The target is a DUF4625 domain-containing protein from Cytophagales.

Target sequence: MNTKTENPYLMKHTYYTFFFAMLICNACSVGVKKDLGTGLFHTVSGFSVDEVLLVGPDNQTKSDNVVNFNSTVAIVAQGLRGYELKEGKAFPGLMLQVTDGSGTAVINEADLFANTEGYSPEDASIIRGTVTVGAPMKAGETYHVKMRIWDKNKIETELTAEIDIKVKE

Starting minibinder sequence: MSIRIIYSKLGPGGLANGVATLSAPTEEEARRKEAAARERFPDAGISVDLSYNPSTDRYEVSIQVNDVSEAEEERFMAEAVELLAA

In silico complex, binder last:
Amino acid sequence: MNTKTENPYLMKHTYYTFFFAMLICNACSVGVKKDLGTGLFHTVSGFSVDEVLLVGPDNQTKSDNVVNFNSTVAIVAQGLRGYELKEGKAFPGLMLQVTDGSGTAVINEADLFANTEGYSPEDASIIRGTVTVGAPMKAGETYHVKMRIWDKNKIETELTAEIDIKVKE
Amino acid sequence: MSIRIIYSKLGPGGLANGVATLSAPTEEEARRKEAAARERFPDAGISVDLSYNPSTDRYEVSIQVNDVSEAEEERFMAEAVELLAA
């Protein structure tokens, strides 16, 4: 019996098995949306979401991707549903990362909710990740912001939001 | 020396979470700031972490608070930034 011949078929079988299992577990829709004014782009799988917005320091929705130095910018997910609840609580994870044009991470927070004890699904339905734009970021530069929200009880269930921001004086 | 602030808020009446992170120029400075942070913020609900960032080749000190009011989060972040910037 030649085990080399069966390894490629085992890899294909394993792939189909994972793909099939993901389809069954994630009977929810997969969505992709891009805001043409800001370039804010999000992908959702397993979750459903009403809106993903770029928000300025006045909590108003931004129509562009220009952020003043010494200001803030936030990505807000609203109406996020699809958590697997444990004792009535949702257990989101929240990653926030900012990289410069060379790919160097100037902010890299793996999970802002690492030490939390779960939330009501109502509270977990609105999640805002806010970045303070200042040193070591530089005016005139462009930075890539990525936010990931996932369900800790169902790790393949996630929302990812990405945008380039231009820092101005 | 550079200090970064990230925070999040959940829900319509949700709790706030914030982290202030210093990218220190030397490991010695990072450890001094870690020790100062642990002395000033001894509460179990406040996390102080020292880590190495290979992307920047620098040590980082993070001071984090979770599940507090917005007012408490604002007050804490101002205090943490002051300590890290000192």

All structures and binding outcomes here are computed predictions, with no experimental measurement behind them.

Say whether D67->Y, in the binder's fourth strand, raises predicted binding.

Result: It doesn't; it lowers it sharply. Binder D67 lies against target T116 and Y119 and hydrogen-bonds to Y119, whereas the tyrosine variant cannot be placed reliably on the target. The large ring probably fits poorly where a short carboxylate accepts a hydrogen bond. The starting design stays.

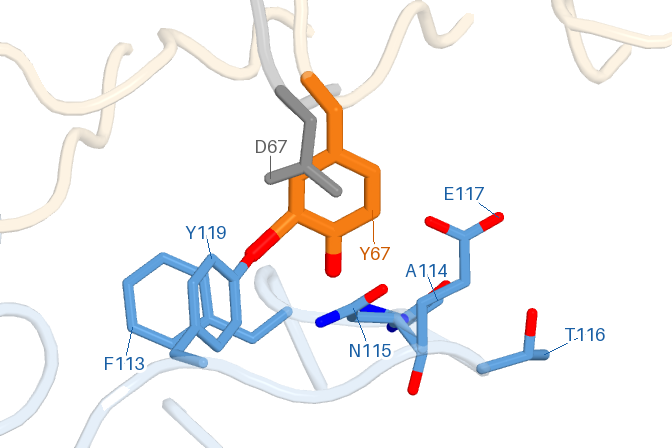
D67->Y near target N115, T116 and Y119, with the old side chain gray, the new one orange and target residues blue. Throughout, dashed lines are the polar contacts of just the one model drawn; only those that persist from model to model count as bonds in the text.

Would Q64->R, also in the fourth strand, be expected to disrupt binding to the target?

Result: No, it enhances predicted binding. Binder Q64 hydrogen-bonds to the backbone of target L112, while arginine forms a salt bridge with target E109. This pairing of opposite charges seems to outweigh the packing lost between binder K9 and target R128, and between binder V19 and target E109. R64 is carried forward.

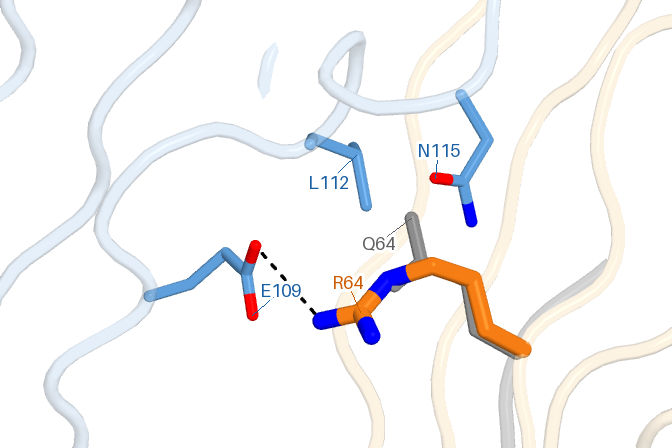
Q64->R with target E109, L112 and N115.

Would K9->R/L10->K/G14->E/R64->K be a gain or a loss for predicted binding?

Result: A large loss, and the variant is dropped. In the best design so far, binder K9 pairs backbones with target R128, binder L10 rests on target F113, Y119, D123 and I127, binder G14 grazes target D123, and binder R64 makes the salt bridge. No dependable complex emerges afterward. A charge in leucine's largely hydrophobic site is a plausible cause, but no substitution is isolated.

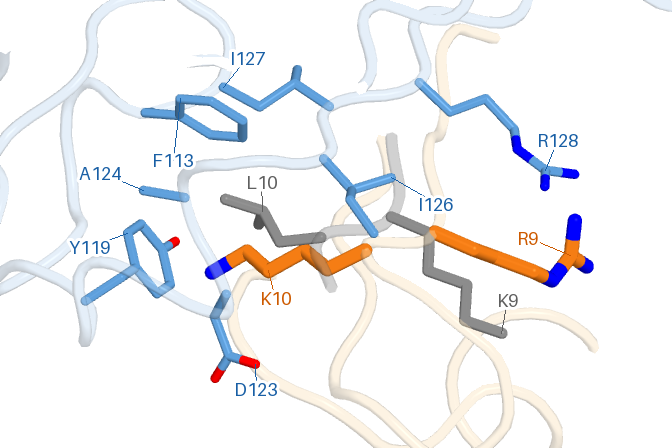
L10->K and K9->R, overlaid on the earlier design's pose, with target F113, Y119, D123 and R128.

True or false: S8->H, in the binder's first strand, strengthens modelled binding.

Result: False; predicted binding gets weaker, so serine stays. Binder S8 sits against target F113, while histidine touches target L94 and L112 instead. Binder I6 trades target L96 for L112, and binder N17 and V19 lose their respective contacts with target F113 and L112. The ring appears to crowd its neighbors.

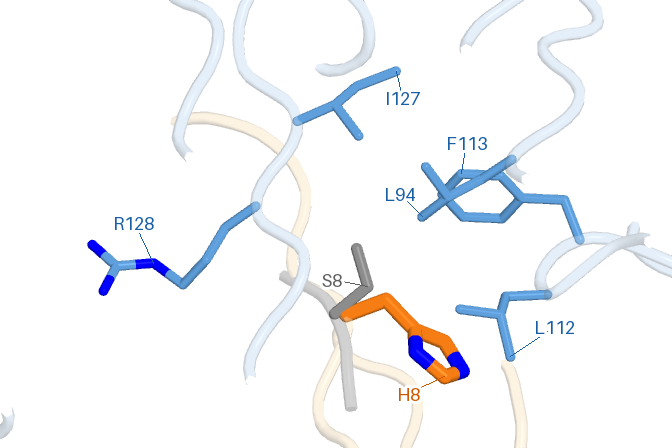
S8->H with target L94, L112 and F113.

Assess whether N66->T, in the binder's fourth strand, damages predicted binding.

Result: It does; modelled binding suffers, and asparagine is kept. Binder N66 hydrogen-bonds to the backbone of target L112 and leans on T116, but threonine only skims target A114 and T116. The hydrogen bond from binder S47 to target N115 also disappears. The shorter, branched side chain probably cannot match the amide's reach.

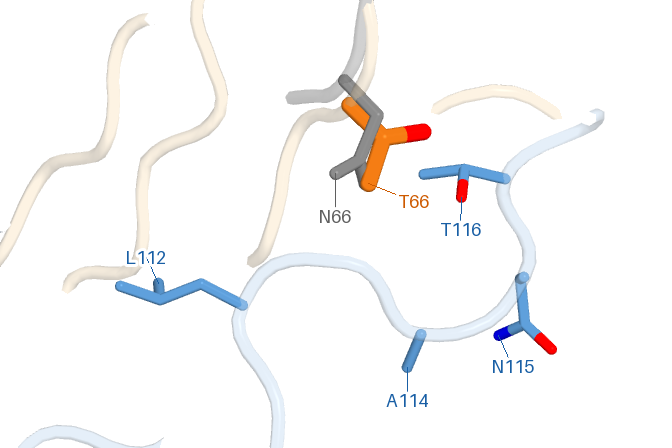
N66->T with target L112, A114, N115 and T116.

Does Y7->Q, in the first strand, strengthen the binder's predicted hold on the target?

Result: Yes, greatly, and this becomes the best design so far. Both residues pair backbones with target T130, but only tyrosine also packs against it. With glutamine, binder I5 gains packing on target T132, and binder K9 on target R128. Removing the ring may let the paired strands settle together more closely.

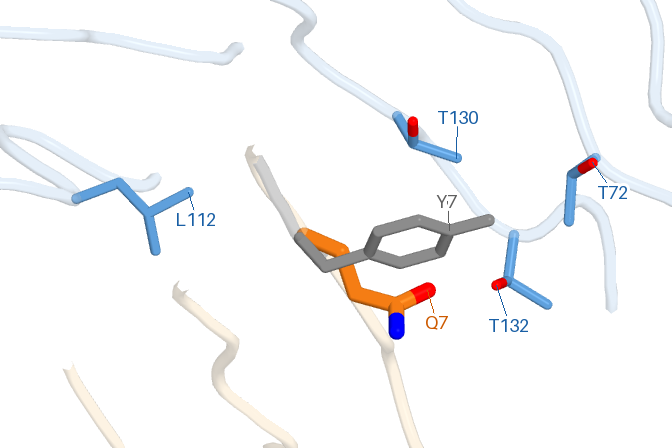
Y7->Q with target T72, T130 and T132.

Say whether I5->H/K9->D/N17->W/N66->R raises computed binding.

Result: It doesn't; it lowers it drastically, and none of these substitutions is kept. Beforehand, binder I5 and K9 pair with target T132 and R128, binder N17 touches target F113, and binder N66 bonds to the backbone of target L112. The variant has no trustworthy bound arrangement. Aspartate might complement target R128, but bulky tryptophan and arginine could crowd the target loop; their effects cannot be separated.

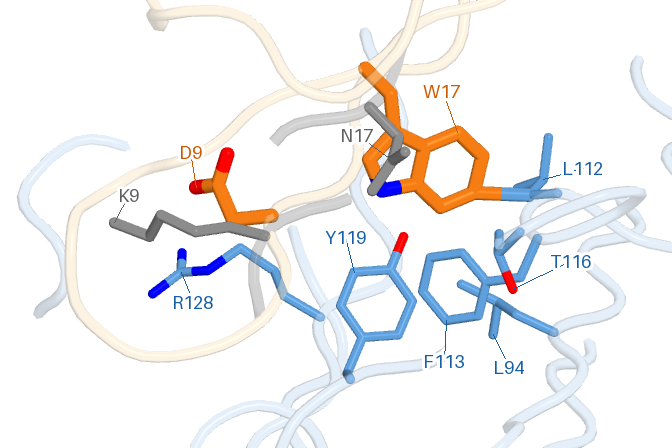
K9->D and N17->W with target F113, Y119 and R128.

Would S8->A be expected to disrupt binding to the target?

Result: No, predicted binding looks undisturbed. Binder S8 now touches target L112 and F113 and hydrogen-bonds to the backbone of target R128. Alanine keeps that packing without the bond, while binder V19 loses touch with target L112. Small size seems to matter more here than the hydroxyl. The best design so far is unchanged.

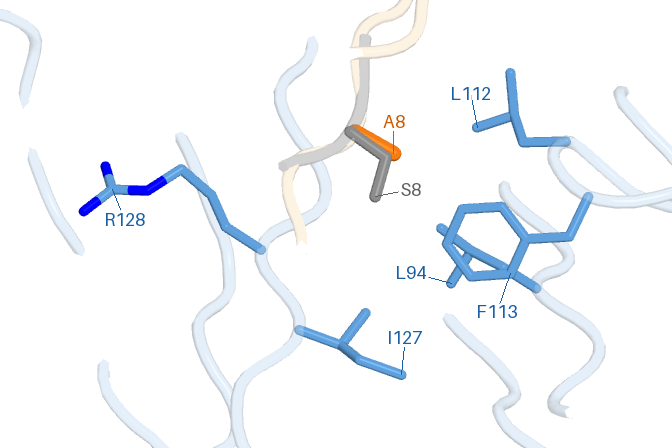
S8->A with target L112, F113 and R128.

Would G13->L/N17->T/N66->P/D67->N be a gain or a loss for modelled binding?

Result: A heavy loss, so the variant is set aside. Binder G13 brushes target D123, while binder N17, N66 and D67 engage the target loop at L112, F113, T116 and Y119. After the substitutions, the binder's placement is too uncertain to assign contacts. Proline lacks a backbone amide hydrogen and could distort the fourth strand, though any of the changes may contribute.

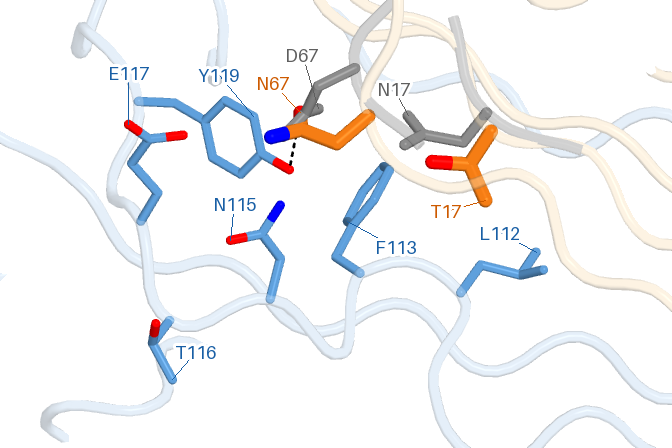
D67->N and N17->T with target F113, N115, T116 and Y119.

True or false: I6->W, in the binder's first strand, strengthens predicted binding.

Result: False; it is predicted to be much weaker, and isoleucine stays. Binder I6 nestles among target L96, I107 and L112. Tryptophan reaches target L94, L96, E109 and L112 but gives up I107, and binder S8 loses its packing on target L112. This hydrophobic patch apparently suits a compact branched side chain better than a broad ring.

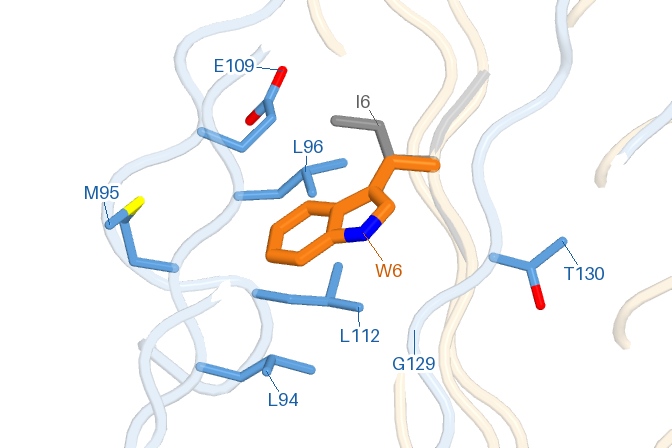
I6->W with target L94, L96, E109 and L112.

Assess whether S55->Q, in a binder loop, damages computed binding.

Result: It doesn't; predicted binding is stable. Binder S55 has no lasting contact with the target, and glutamine only grazes target T104 and A105, probably too lightly to matter. The substitution is not carried forward.

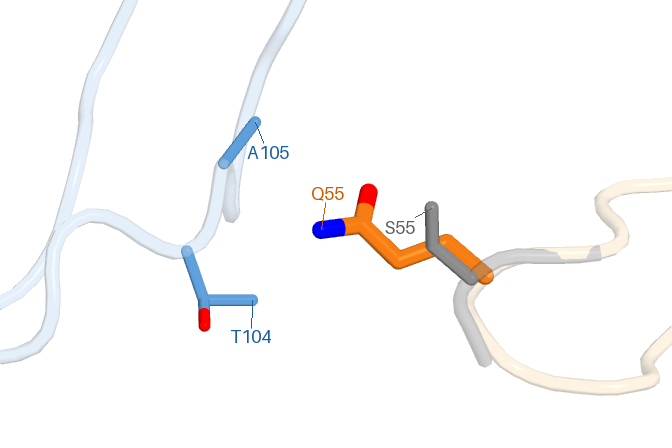
S55->Q with target T104 and A105.

Does I5->S/I6->S/G11->I/R64->Y strengthen predicted binding to the target?

Result: No, modelled binding gets far weaker, and the variant is discarded. In the best design so far, binder I5 pairs with target T132, binder I6 fills the hydrophobic patch, binder G11 makes backbone hydrogen bonds with target D123 and I126, and binder R64 bridges to target E109. The variant yields no reliable complex. Reduced hydrophobic packing, a crowded glycine site and the missing charge could each contribute.

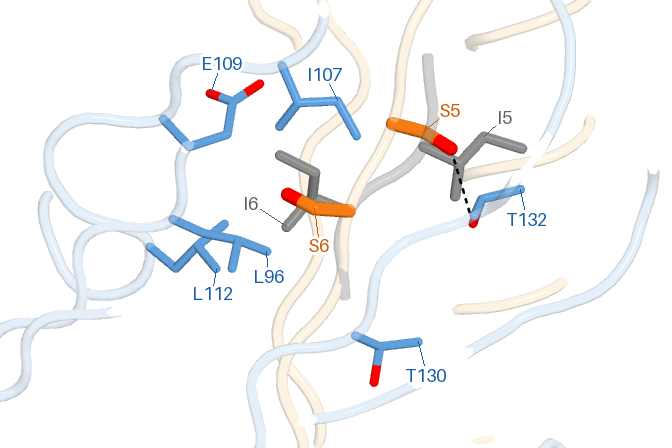
I6->S and I5->S with target L96, I107, L112 and T132.

Say whether Y59->W, in the binder's fourth strand, raises predicted binding.

Result: It doesn't; computed binding is flat, and tyrosine remains. Neither residue makes sustained contact with the target, which likely explains why exchanging these aromatic rings has so little effect.

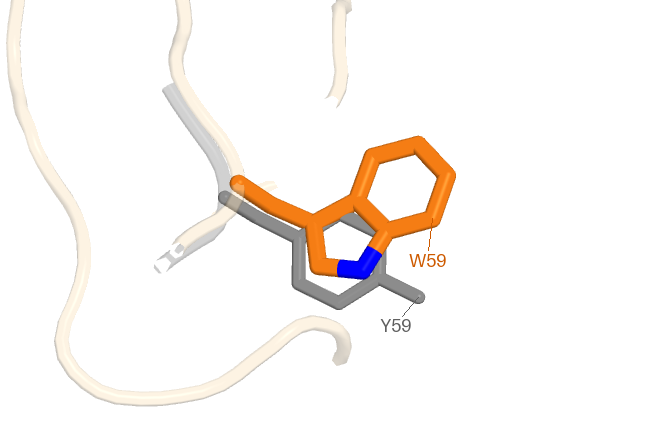
Y59->W, with no target residue near enough to draw.

Would Q7->L/L10->V/G13->W/S47->H be expected to disrupt binding?

Result: Yes, predicted binding is severely disrupted, and the variant is not kept. Binder L7 preserves the backbone pairing with target T130, but binder V10 misses target I127, which leucine reaches. Binder W13 loses glycine's light touch on target D123, while binder H47 presses on target N115, which serine only brushes. Packing of binder I5 on target T132 and binder L15 on target Y119 also vanishes. A looser first strand may be responsible, though no single substitution can be blamed.

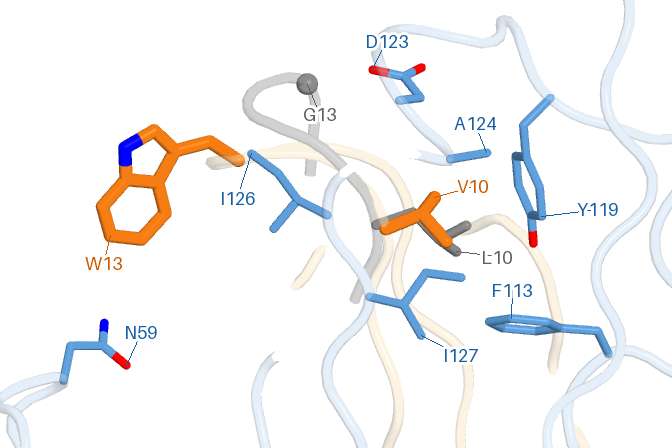
L10->V and G13->W with target F113, Y119, D123 and I127.

Would S8->D be a gain or a loss for computed binding?

Result: A large loss, so serine stays. Like serine, aspartate touches target F113 and bonds to the backbone of target R128, but it exchanges packing on target L112 for L94 and R128. Binder K9 loses its backbone pairing with target R128, and binder L10 leaves target I127. A charge in this tight, largely nonpolar site probably unsettles the strand.

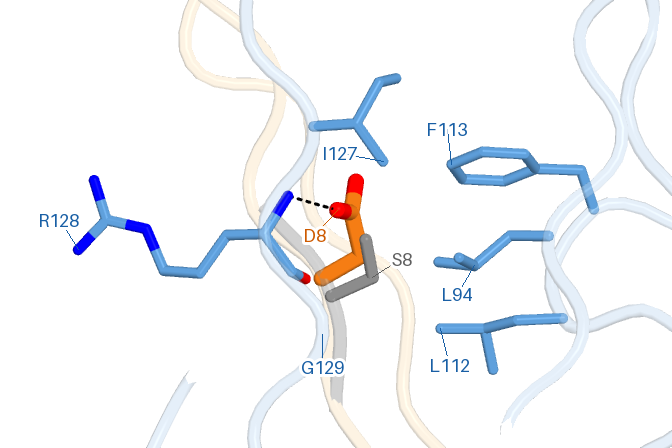
S8->D with target L94, F113, I127 and R128.

True or false: M1->Q/S2->N/R4->T/S8->A strengthens predicted binding.

Result: True, modelled binding improves, and all these substitutions are carried forward. Binder Q1 grazes target A135 where methionine has no steady contact, and binder N2 touches target P136 more lightly than serine. Binder T4 keeps arginine's packing on target I107 and P136 without its bond to the V106 backbone. Binder A8 still touches target L112 and F113 but lacks serine's hydrogen bond, and binder N66 and D67 lose packing on target T116. These contacts do not explain the gain. Since S8->A alone is neutral, the N-terminal substitutions probably contribute.

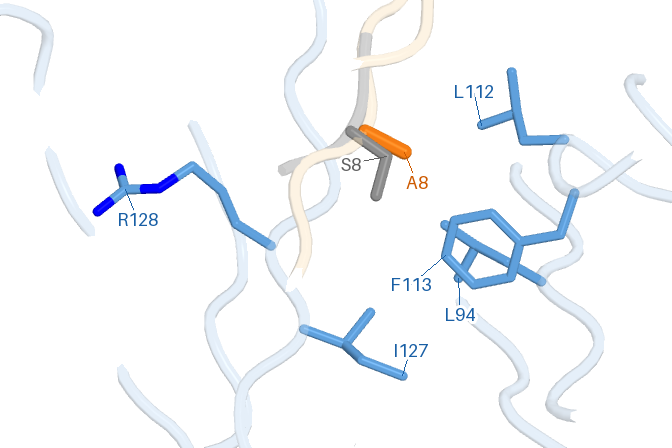
S8->A with target L94, L112, F113 and R128.

Assess whether I6->T/Q7->M/L15->F/D67->E damages modelled binding.

Result: It does; predicted binding suffers, and the best design so far stands. Binder T6 loses isoleucine's contacts with target L96 and V131, while binder M7 adds packing on target T130. Binder F15 rests on target Y119 as leucine does. Binder E67 keeps the bond to target Y119, touches T116, and trades the N115 bond for one to the E117 backbone. Thinner hydrophobic packing at binder position 6 is a plausible cause, but it is not tested alone.

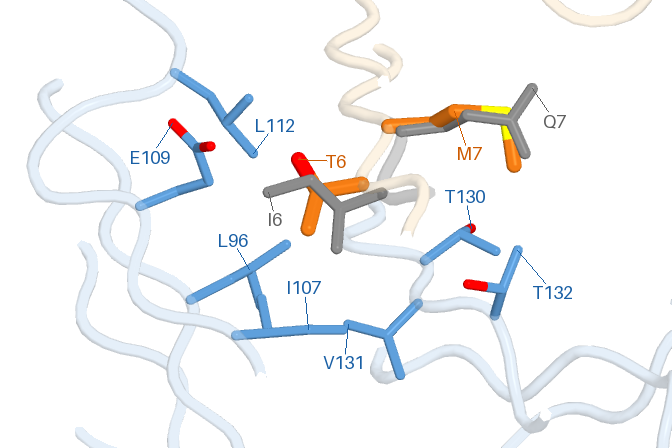
I6->T and Q7->M with target L96, I107, T130 and V131.

Does I3->D, in the binder's first strand, strengthen predicted binding?

Result: No, computed binding gets much weaker, and isoleucine is retained. Binder I3 only skims target A135 and P136, and aspartate just as lightly touches target G134 and A135, so the contacts leave the drop unexplained. Aspartate is a poor strand former and might destabilize the binder itself.

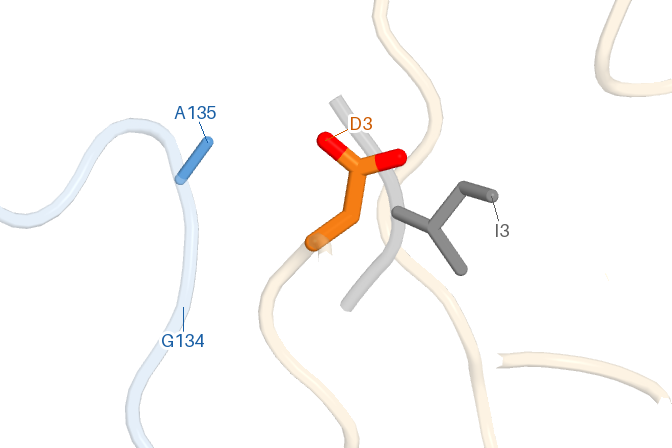
I3->D with target G134 and A135.

The best design overall carries M1->Q/S2->N/R4->T/Y7->Q/S8->A/Q64->R. It has a confidently modelled interface and is predicted to bind far better than the starting design.

Final sequence: QNITIIQAKLGPGGLANGVATLSAPTEEEARRKEAAARERFPDAGISVDLSYNPSTDRYEVSIRVNDVSEAEEERFMAEAVELLAA

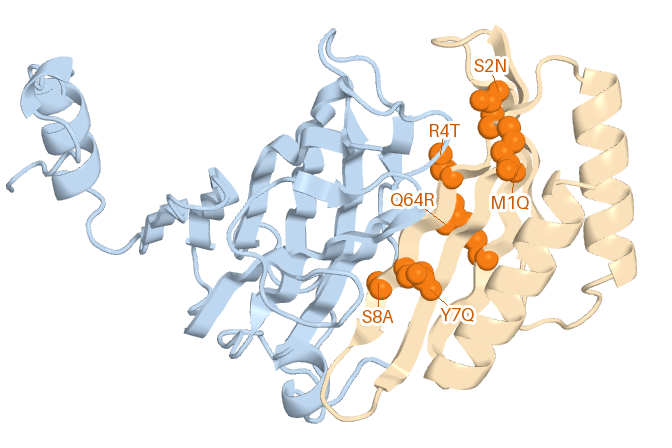
The whole final complex, with the target pale blue, the binder pale orange and side chains that differ from the start as orange spheres.

The predictions favor a binder whose first strand extends the target's sheet, with binder positions 5, 7 and 9 pairing backbones with target T132, T130 and R128, and binder G11 bonding to target D123 and I126. At binder position 7, glutamine does much better than tyrosine. The intervening side chains appear to need a close fit: isoleucine at 6 against target L96, I107 and L112, small uncharged alanine or serine at 8 against target L112 and F113, and leucine at 10 against target F113 and Y119. The evidence for binder positions 5, 9, 10 and 11 rests on contacts and combined substitutions only.

On the binder's fourth strand, the predictions favor polar partners: arginine at 64 for target E109, asparagine over threonine at 66, and aspartate at 67 for target N115 and Y119. They disfavor tryptophan at binder position 6, histidine or aspartate at 8, tyrosine at 67 and aspartate at 3, while the substitutions tried at the outlying positions 55 and 59 make little difference.